# An antibody Fv against a DUF1508 domain protein

The target is a DUF1508 domain-containing protein from Desulfurococcales.

Target sequence: MSSKIELELIEEYVYAGERRFRFRIKGTNIILNVEAEDVESGLKKAVDMIRKLKIIERLKELKSQ

Starting Fv, with heavy (H:) and light (L:) chains each numbered sequentially and unprefixed residues reserved for the target: VH: QVQLVESGGGVAQPGRSLRLSCAASGFTFSLNVMHWVRQAPGKGLEWVAGIDTRSGKTYYTDSVKGRFTISRDNSRSTLYLDINSLRAEDTAVYYCARLKLYIDDYAFGLWGLGTLVTVSS VL: DIQVTQSPSSLSAFVGDRVTITCRASQGFPYRLNWYQQKPGRAPKLLISSGSNLERGVPSRFTASGSGTHFTLTISSLQPEDFATYYCQQPESILRFAFGGGTKVDIK

Computed backbone of the complex, before any changes:
């Protein structure tokens, strides 16, 4: 039971001169929107958000119910 | 159905060129990172090249720099590998693969069936 | 360029045996190592990602561990369907990867 959280890029766009990336946590409705210079740095920011908001813990709690 | 289908392999003489194609379906091709991996007969897997289909940014293994060009056509959801100045050591099955994104990792979760390139004199 | 060294290059074992495959990277990266299984005439199949994450449908007899530059794949009780070649893979970035040389696992 060591399935890891997979992310998918669902949109890349420019807004007000800033490059932004939207990542979905696959299998959920959770979307992370970050400003970054490229997809790899954007992914790292999205992972940081997931950890700071304790999203992994919340997803595990929901599955165990 | 999500799939990758390679084509364009065949027999070629040294010094000639080939274009390999990888047709993608079932996902938004233009938002992905795609790769070519080759395997010489009886040998191991060798990563060849990668491309970010959105930005067009590329990277190549050292042994193919200057001879191989990875590219894509987002309107046709197709990945390409242009193999120039073919050498006997380029004989291999060529796979295309799509990158999966995990929190702490990247991996090749979707593979095509491969296309065989044979370079013979 | 990093070097990924996989050992052994081949092994023979009986059904039920415990087998261990080792990979070493010439330098460390912040990413975990992946493992693939390949049967003759087929494309590789992602077996383990993120160093220890079993992909869907992969039996629990497969385990992987390691960090930094030293990694292992273990099959706790070899089954007939496990005869294949196994490859480790080190991500360097989303655009750059290296494979180990492979380990062919044969039945004795």

All structures and binding effects here are predictions from modelled interfaces, and none is a measurement.

## Step 1: H:L31Q, H:L101P and L:I94L

This variant's predicted engagement with the target fades sharply. In the parent, the best design so far, H:L31 rests on L9 and I10, and L:I94 on E40. H:L101, in CDR-H3, packs against L7 and L43 and shares a main-chain hydrogen bond with the strand residue L7. The variant cannot be placed reliably. Proline, which lacks an amide hydrogen, could disrupt that backbone pairing, but the three changes cannot be separated.

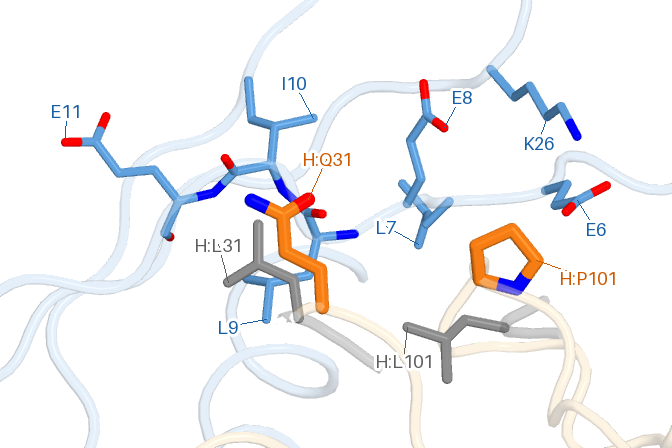
H:L101P and H:L31Q overlaid on the parent's pose near L7, L9 and I10, with old side chains gray, new ones orange and target residues blue. Each close-up shows one of several predicted models, with close polar atoms joined by dashes; the text counts only contacts that most of the models share.

## Step 2: H:L101S

H:L101S strongly disfavors modelled binding. No dependable pose remains. Serine keeps an ordinary backbone but is too small and polar to cover L7 and L43, which suggests that the main-chain bond needs hydrophobic packing beside it.

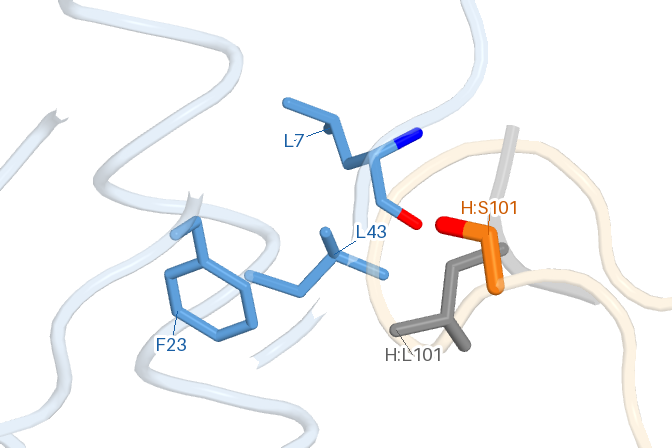
H:L101S overlaid on the parent's pose, with L7, F23 and L43.

## Step 3: H:D104N, L:S50N and L:S93A

With these changes, the binder is predicted to rank far below the parent. H:D104 forms a salt bridge with the helix residue R51, whereas the neutral asparagine finds no lasting partner. Light position 50 has no stable contact before or after, and position 93 only grazes E40 in both. The lost charge pair is the visible suspect, though it is not tested alone.

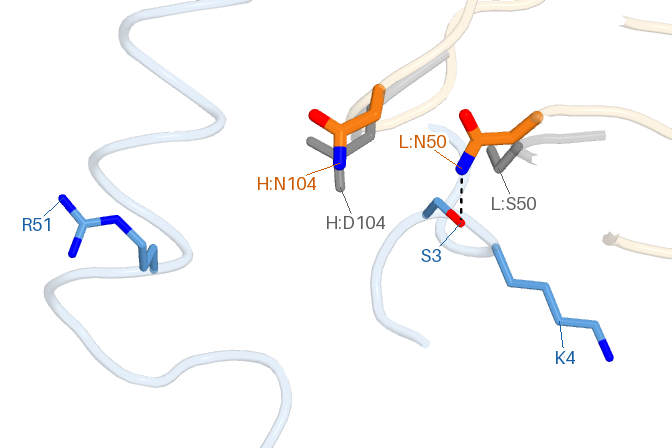
H:D104N and L:S50N, with S3, K4 and R51.

## Step 4: L:I94P

According to the prediction, L:I94P makes the binder much worse at holding the target. Proline lies against E40 as isoleucine does. Elsewhere, H:L101 gains packing on F23, the H:I103 backbone bonds to K4, and H:D52 nears the like-charged E12. These contacts do not account for so large a loss; proline may constrain CDR-L3 unfavorably.

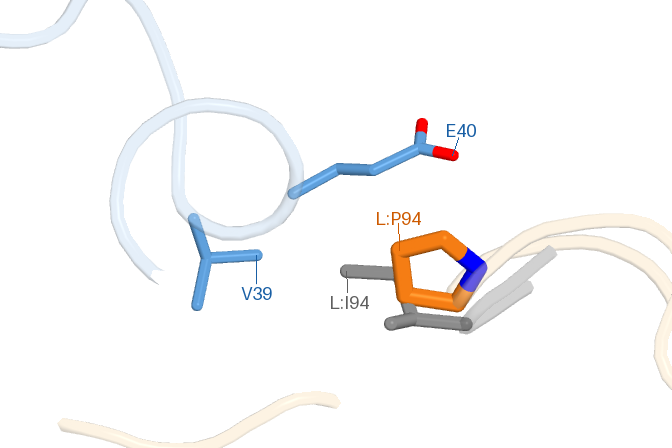
L:I94P beside V39 and E40.

## Step 5: H:L101N, H:I103L and L:S50R

For this variant, the predicted affinity declines steeply. The parent's H:I103 pairs its backbone with I5 and packs against V47, I50 and I56, a second hydrophobic anchor in CDR-H3. Both anchors are altered here, along with the non-contacting L:S50, and no convincing complex results. A polar residue at heavy position 101 could suffice, as in step 2, so little can be concluded about leucine at 103.

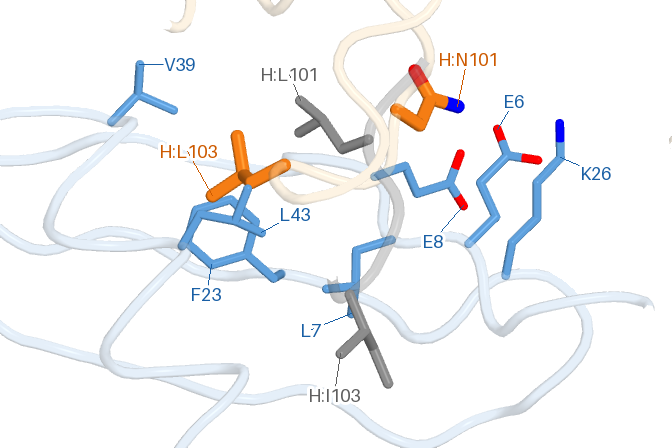
H:I103L and H:L101N overlaid on the parent's pose, with target residues including L7, F23 and L43.

## Step 6: H:L101Y, H:Y106A and L:S50R

These changes appear to impair modelled binding severely. In the parent, H:Y106 hydrogen-bonds to E40 and packs on E40 and L43, roles that alanine is too short to fill. Tyrosine may also be too bulky for the space H:L101 occupies. The variant's pose is uncertain, and the loss cannot be assigned to one change.

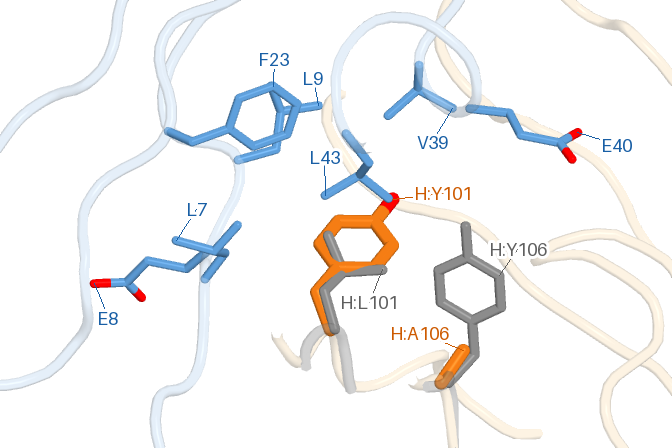
H:L101Y and H:Y106A, with target residues including L7, E40 and L43.

## Step 7: H:L31V, H:I103F and L:S52T

This variant's predicted engagement with the target weakens. H:V31 still meets L9 and I10, while L:T52 loses a faint contact with S2. H:F103 retains the backbone bond to I5 and the packing on V47, I50 and I56, and spreads onto S2, I5 and R51. Meanwhile H:R54 loses its salt bridge with E12, and H:D52 approaches that acid. Wider contact at one site evidently need not improve the whole interface.

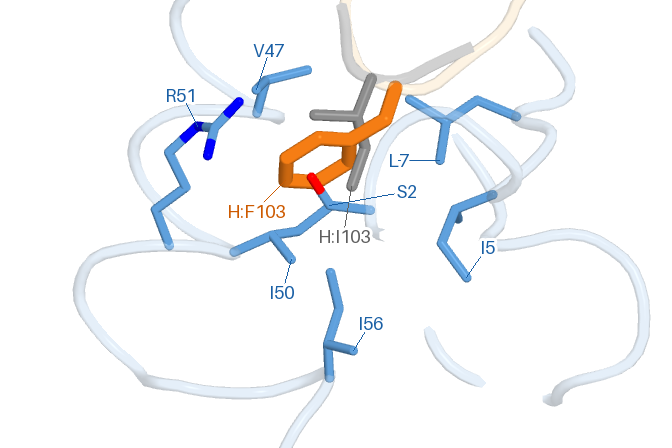
H:I103F among target residues including I5, V47, I50, R51 and I56.

## Step 8: H:L101H

H:L101H heavily disfavors predicted binding. Again the model finds no trustworthy pose. Histidine is closer to leucine in size than serine is, but it is flat and polar. Together, the two single changes suggest that L7 and L43 need a nonpolar partner of suitable shape.

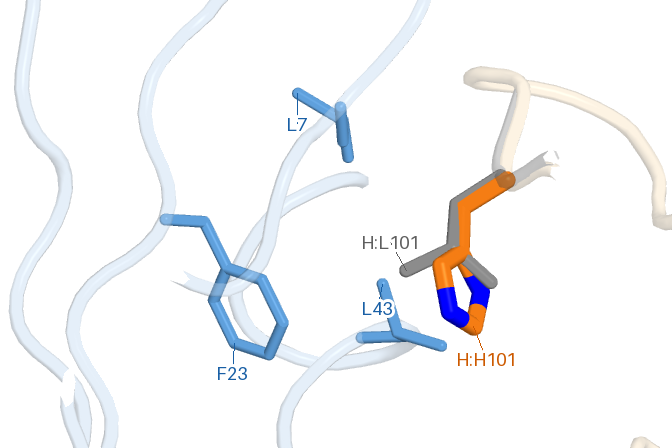
H:L101H beside L7, F23 and L43.

## Step 9: H:D52F

With H:D52F, the binder is predicted to rank alongside the parent. Aspartate only brushes V39, whereas phenylalanine packs against it. However, the salt bridges from H:K100 to E6 and H:D104 to R51 disappear, as does the packing of H:L101 on L7. Gain and losses may cancel, and the change is not kept.

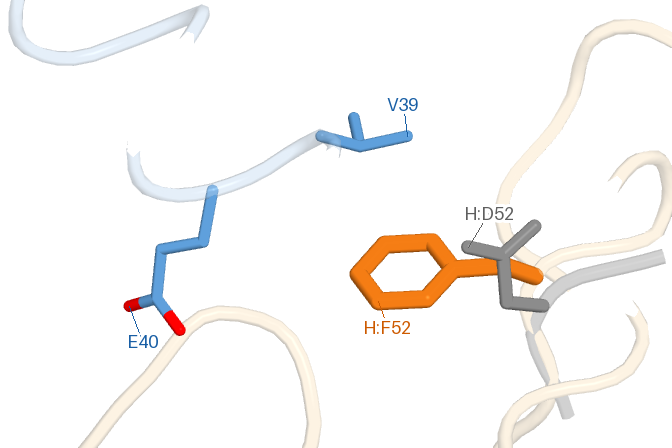
H:D52F beside V39 and E40.

## Step 10: H:L101S, H:Y106F and L:S50N

According to the prediction, these changes leave the binder far worse at holding the target. No reliable complex emerges. Phenylalanine lacks the hydroxyl that H:Y106 offers E40, but H:L101S is already highly damaging alone. The result shows only that the other two changes do not rescue it. The starting design remains the parent.

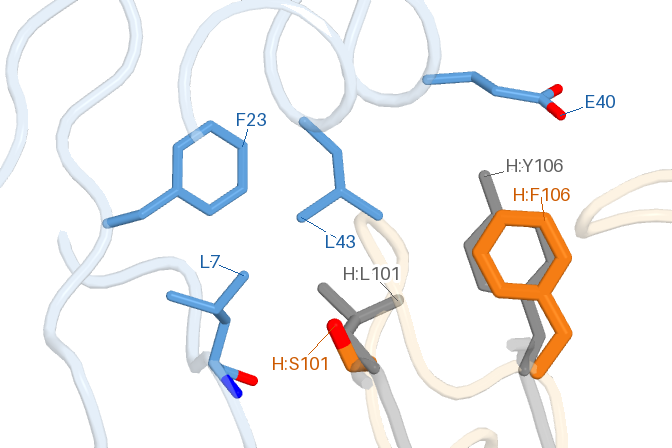
H:L101S and H:Y106F overlaid on the parent's pose, with L7, F23, E40 and L43.

## Step 11: L:I94R

For the L:I94R variant, the predicted affinity improves. Isoleucine's packing on E40 gives way to a hydrogen bond from the binder's backbone to that residue. No salt bridge to E40 appears, so simple charge pairing is an unlikely explanation.

The interface also readjusts: H:V33 packs on V39 and H:K57 on D38, while H:D52 nears E12. The salt bridges of H:R54 with E12 and H:D104 with R51 lapse, along with the packing of H:K100 on E6. The gain may reflect better seating around D38, V39 and E40. This variant becomes the parent.

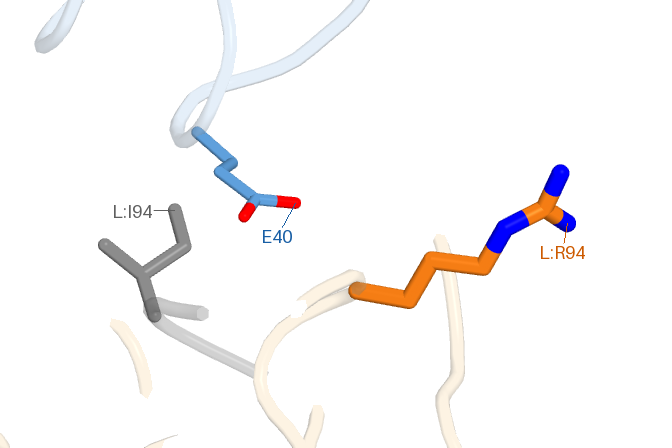
L:I94R beside E40, with the old binder overlaid on the new pose.

## Step 12: H:S55G, H:K57N and L:R94M

These changes appear to improve modelled binding. L:M94 keeps the backbone bond to E40 and adds packing on V39, E40 and L43; a flexible, nonpolar chain plausibly suits this helix face. H:G55 drops serine's slight contacts with E12 and R19, and H:N57 gives up lysine's salt bridge and packing with D38, now barely reaching it.

Elsewhere, H:T53 packs on V39 as H:V33 leaves it, H:K100 packs on E6 and H:I103 on I50. H:D52 withdraws from E12, and L:L95 loses its packing on E40. Methionine offers the clearest structural explanation, but its share is not isolated. All three changes pass into the new parent.

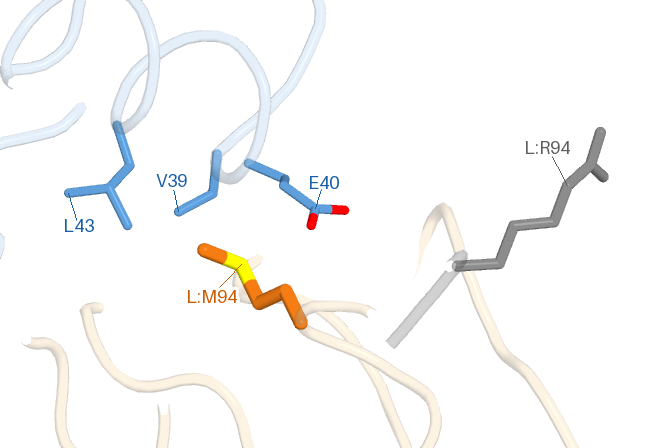
L:R94M with V39, E40 and L43, the old binder overlaid on the new pose.

## Step 13: H:L31D, H:R54M and H:D104K

This variant's predicted engagement with the target falls away steeply. In the current parent, H:L31 covers L9, I10 and E11, and the salt bridges from H:R54 to E12 and H:D104 to R51 are both present. The changes bring an acid to a largely nonpolar patch beside E11, remove the charge facing E12 and set a positive charge opposite R51. Any could contribute, and the variant has no credible pose.

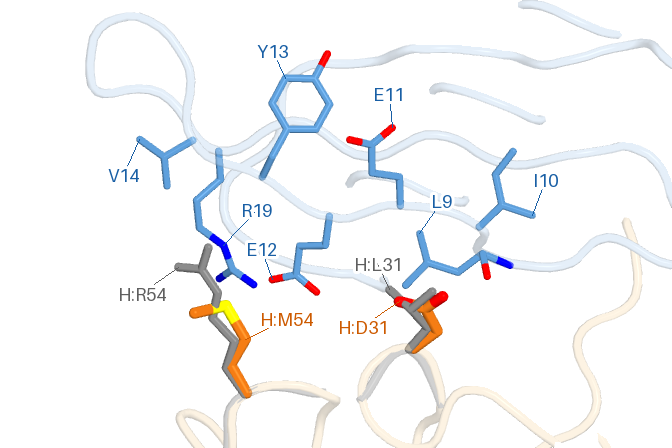
H:L31D and H:R54M overlaid on the parent's pose, with target residues including L9, I10, E11, E12 and R19.

## Step 14: H:N57D

H:N57D has a roughly neutral influence on predicted binding. Asparagine's marginal contact with D38 becomes a pairing of like charges. The lack of a clear penalty suggests a peripheral site where solvent can screen the repulsion. The parent keeps asparagine.

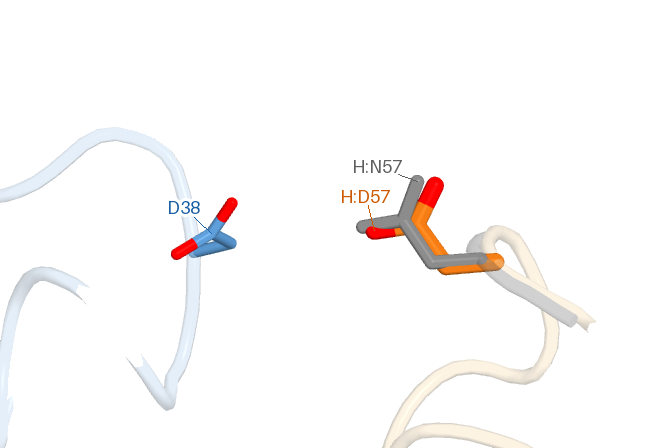
H:N57D beside D38.

## Step 15: H:T53I, H:R54Y and H:Y102N

With these changes, the binder is expected to rank far below the parent. H:T53 and H:R54 hold E12 by a hydrogen bond and a salt bridge, and H:Y102 lies on K4 and E6. In the variant the pose shifts: H:I53 meets the target's L53 and K54, H:Y54 meets K54, and H:N102 just grazes N29 and I30. CDR-H3 also loses its salt bridge to E6 and its packing on L7 and I50. Removing both partners of E12 may help dislodge the binder, though the change at 102 could too.

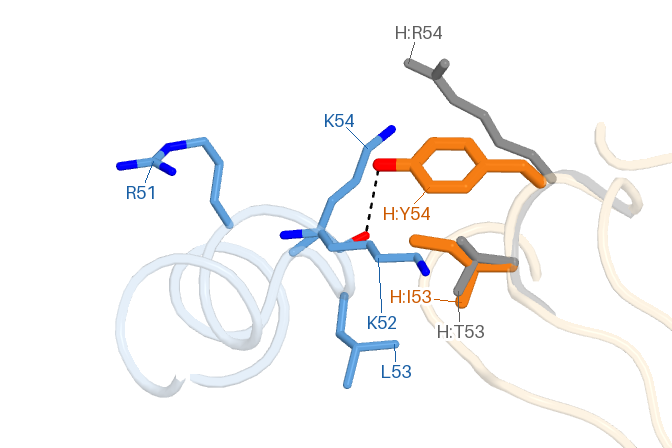
H:R54Y and H:T53I near the target's L53 and K54, with the old binder overlaid on the new pose.

## Step 16: H:Y102H, L:S93H and L:M94N

According to the prediction, these changes make the binder much poorer at holding the target. H:H102 keeps E6 but loses K4, and L:H93 loses a slight contact with E40. L:N94 retains the backbone bond to E40 without methionine's packing on V39, E40 and L43. H:Y106 also loses its hydrogen bond to E40, while L:N53 gains one to the backbone of S3. Reduced packing at both sites is a plausible cause; the backbone bond at 94 does not preserve the parent's standing.

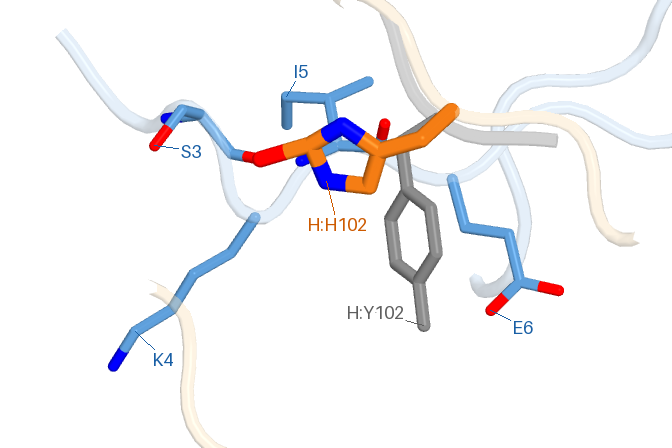
H:Y102H beside S3, K4, I5 and E6.

## Step 17: L:N53E

For the L:N53E variant, the predicted affinity holds about steady. Glutamate packs on K4 as asparagine does, without forming a salt bridge, and H:L101 loses its packing on L7. An opposite charge near this terminal loop brings no evident benefit, and the change is not kept.

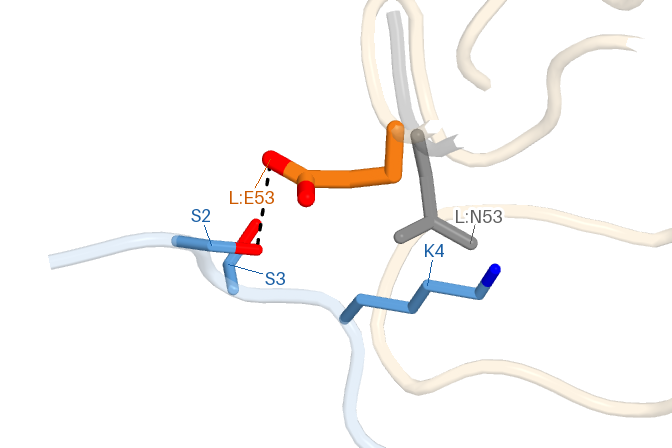
L:N53E beside S2, S3 and K4.

## What the target asks of a binder

The best design is that of step 12, which differs from the start by H:S55G, H:K57N and L:I94M. It is predicted to bind far better, with a confidently modelled interface.

Final sequence: VH: QVQLVESGGGVAQPGRSLRLSCAASGFTFSLNVMHWVRQAPGKGLEWVAGIDTRGGNTYYTDSVKGRFTISRDNSRSTLYLDINSLRAEDTAVYYCARLKLYIDDYAFGLWGLGTLVTVSS VL: DIQVTQSPSSLSAFVGDRVTITCRASQGFPYRLNWYQQKPGRAPKLLISSGSNLERGVPSRFTASGSGTHFTLTISSLQPEDFATYYCQQPESMLRFAFGGGTKVDIK

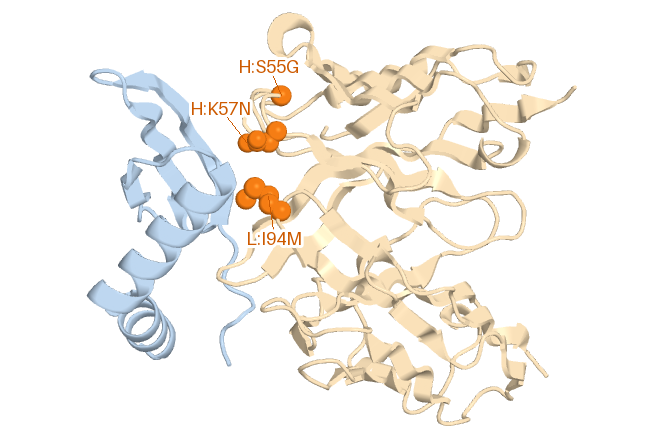
The final complex, with the target pale blue, the binder pale orange and side chains that differ from the start as orange spheres.

The predictions favor a CDR-H3 that pairs its backbone with I5 and L7 while presenting aliphatic side chains: H:L101 toward L7 and L43, and H:I103 toward V47, I50 and I56. Leucine at 101 has the firmest support, since every variant replacing it loses a reliable pose. At light position 94 they favor a long, flexible residue with a backbone bond to E40, and the best design uses methionine to reach V39 and L43 as well.

Around this core, the favored design has H:L31 on L9 and I10, H:Y102 on K4 and E6, and H:Y106 and L:Y31 hydrogen-bonded to E40. Complementary polar groups complete it: H:K100 for E6, H:D104 for R51, and H:T53 with H:R54 for E12. Their individual importance is less certain, because none is changed alone and some salt bridges lapse without a net penalty. Heavy positions 52 and 57 and light position 53 each tolerate the single change tested against the parent.

The predictions argue against small or polar residues at heavy position 101, proline at light position 94, and combinations that strip away the partners of E12 or R51. They give little reward for extra bulk or a nearby opposite charge unless the core contacts stay in place.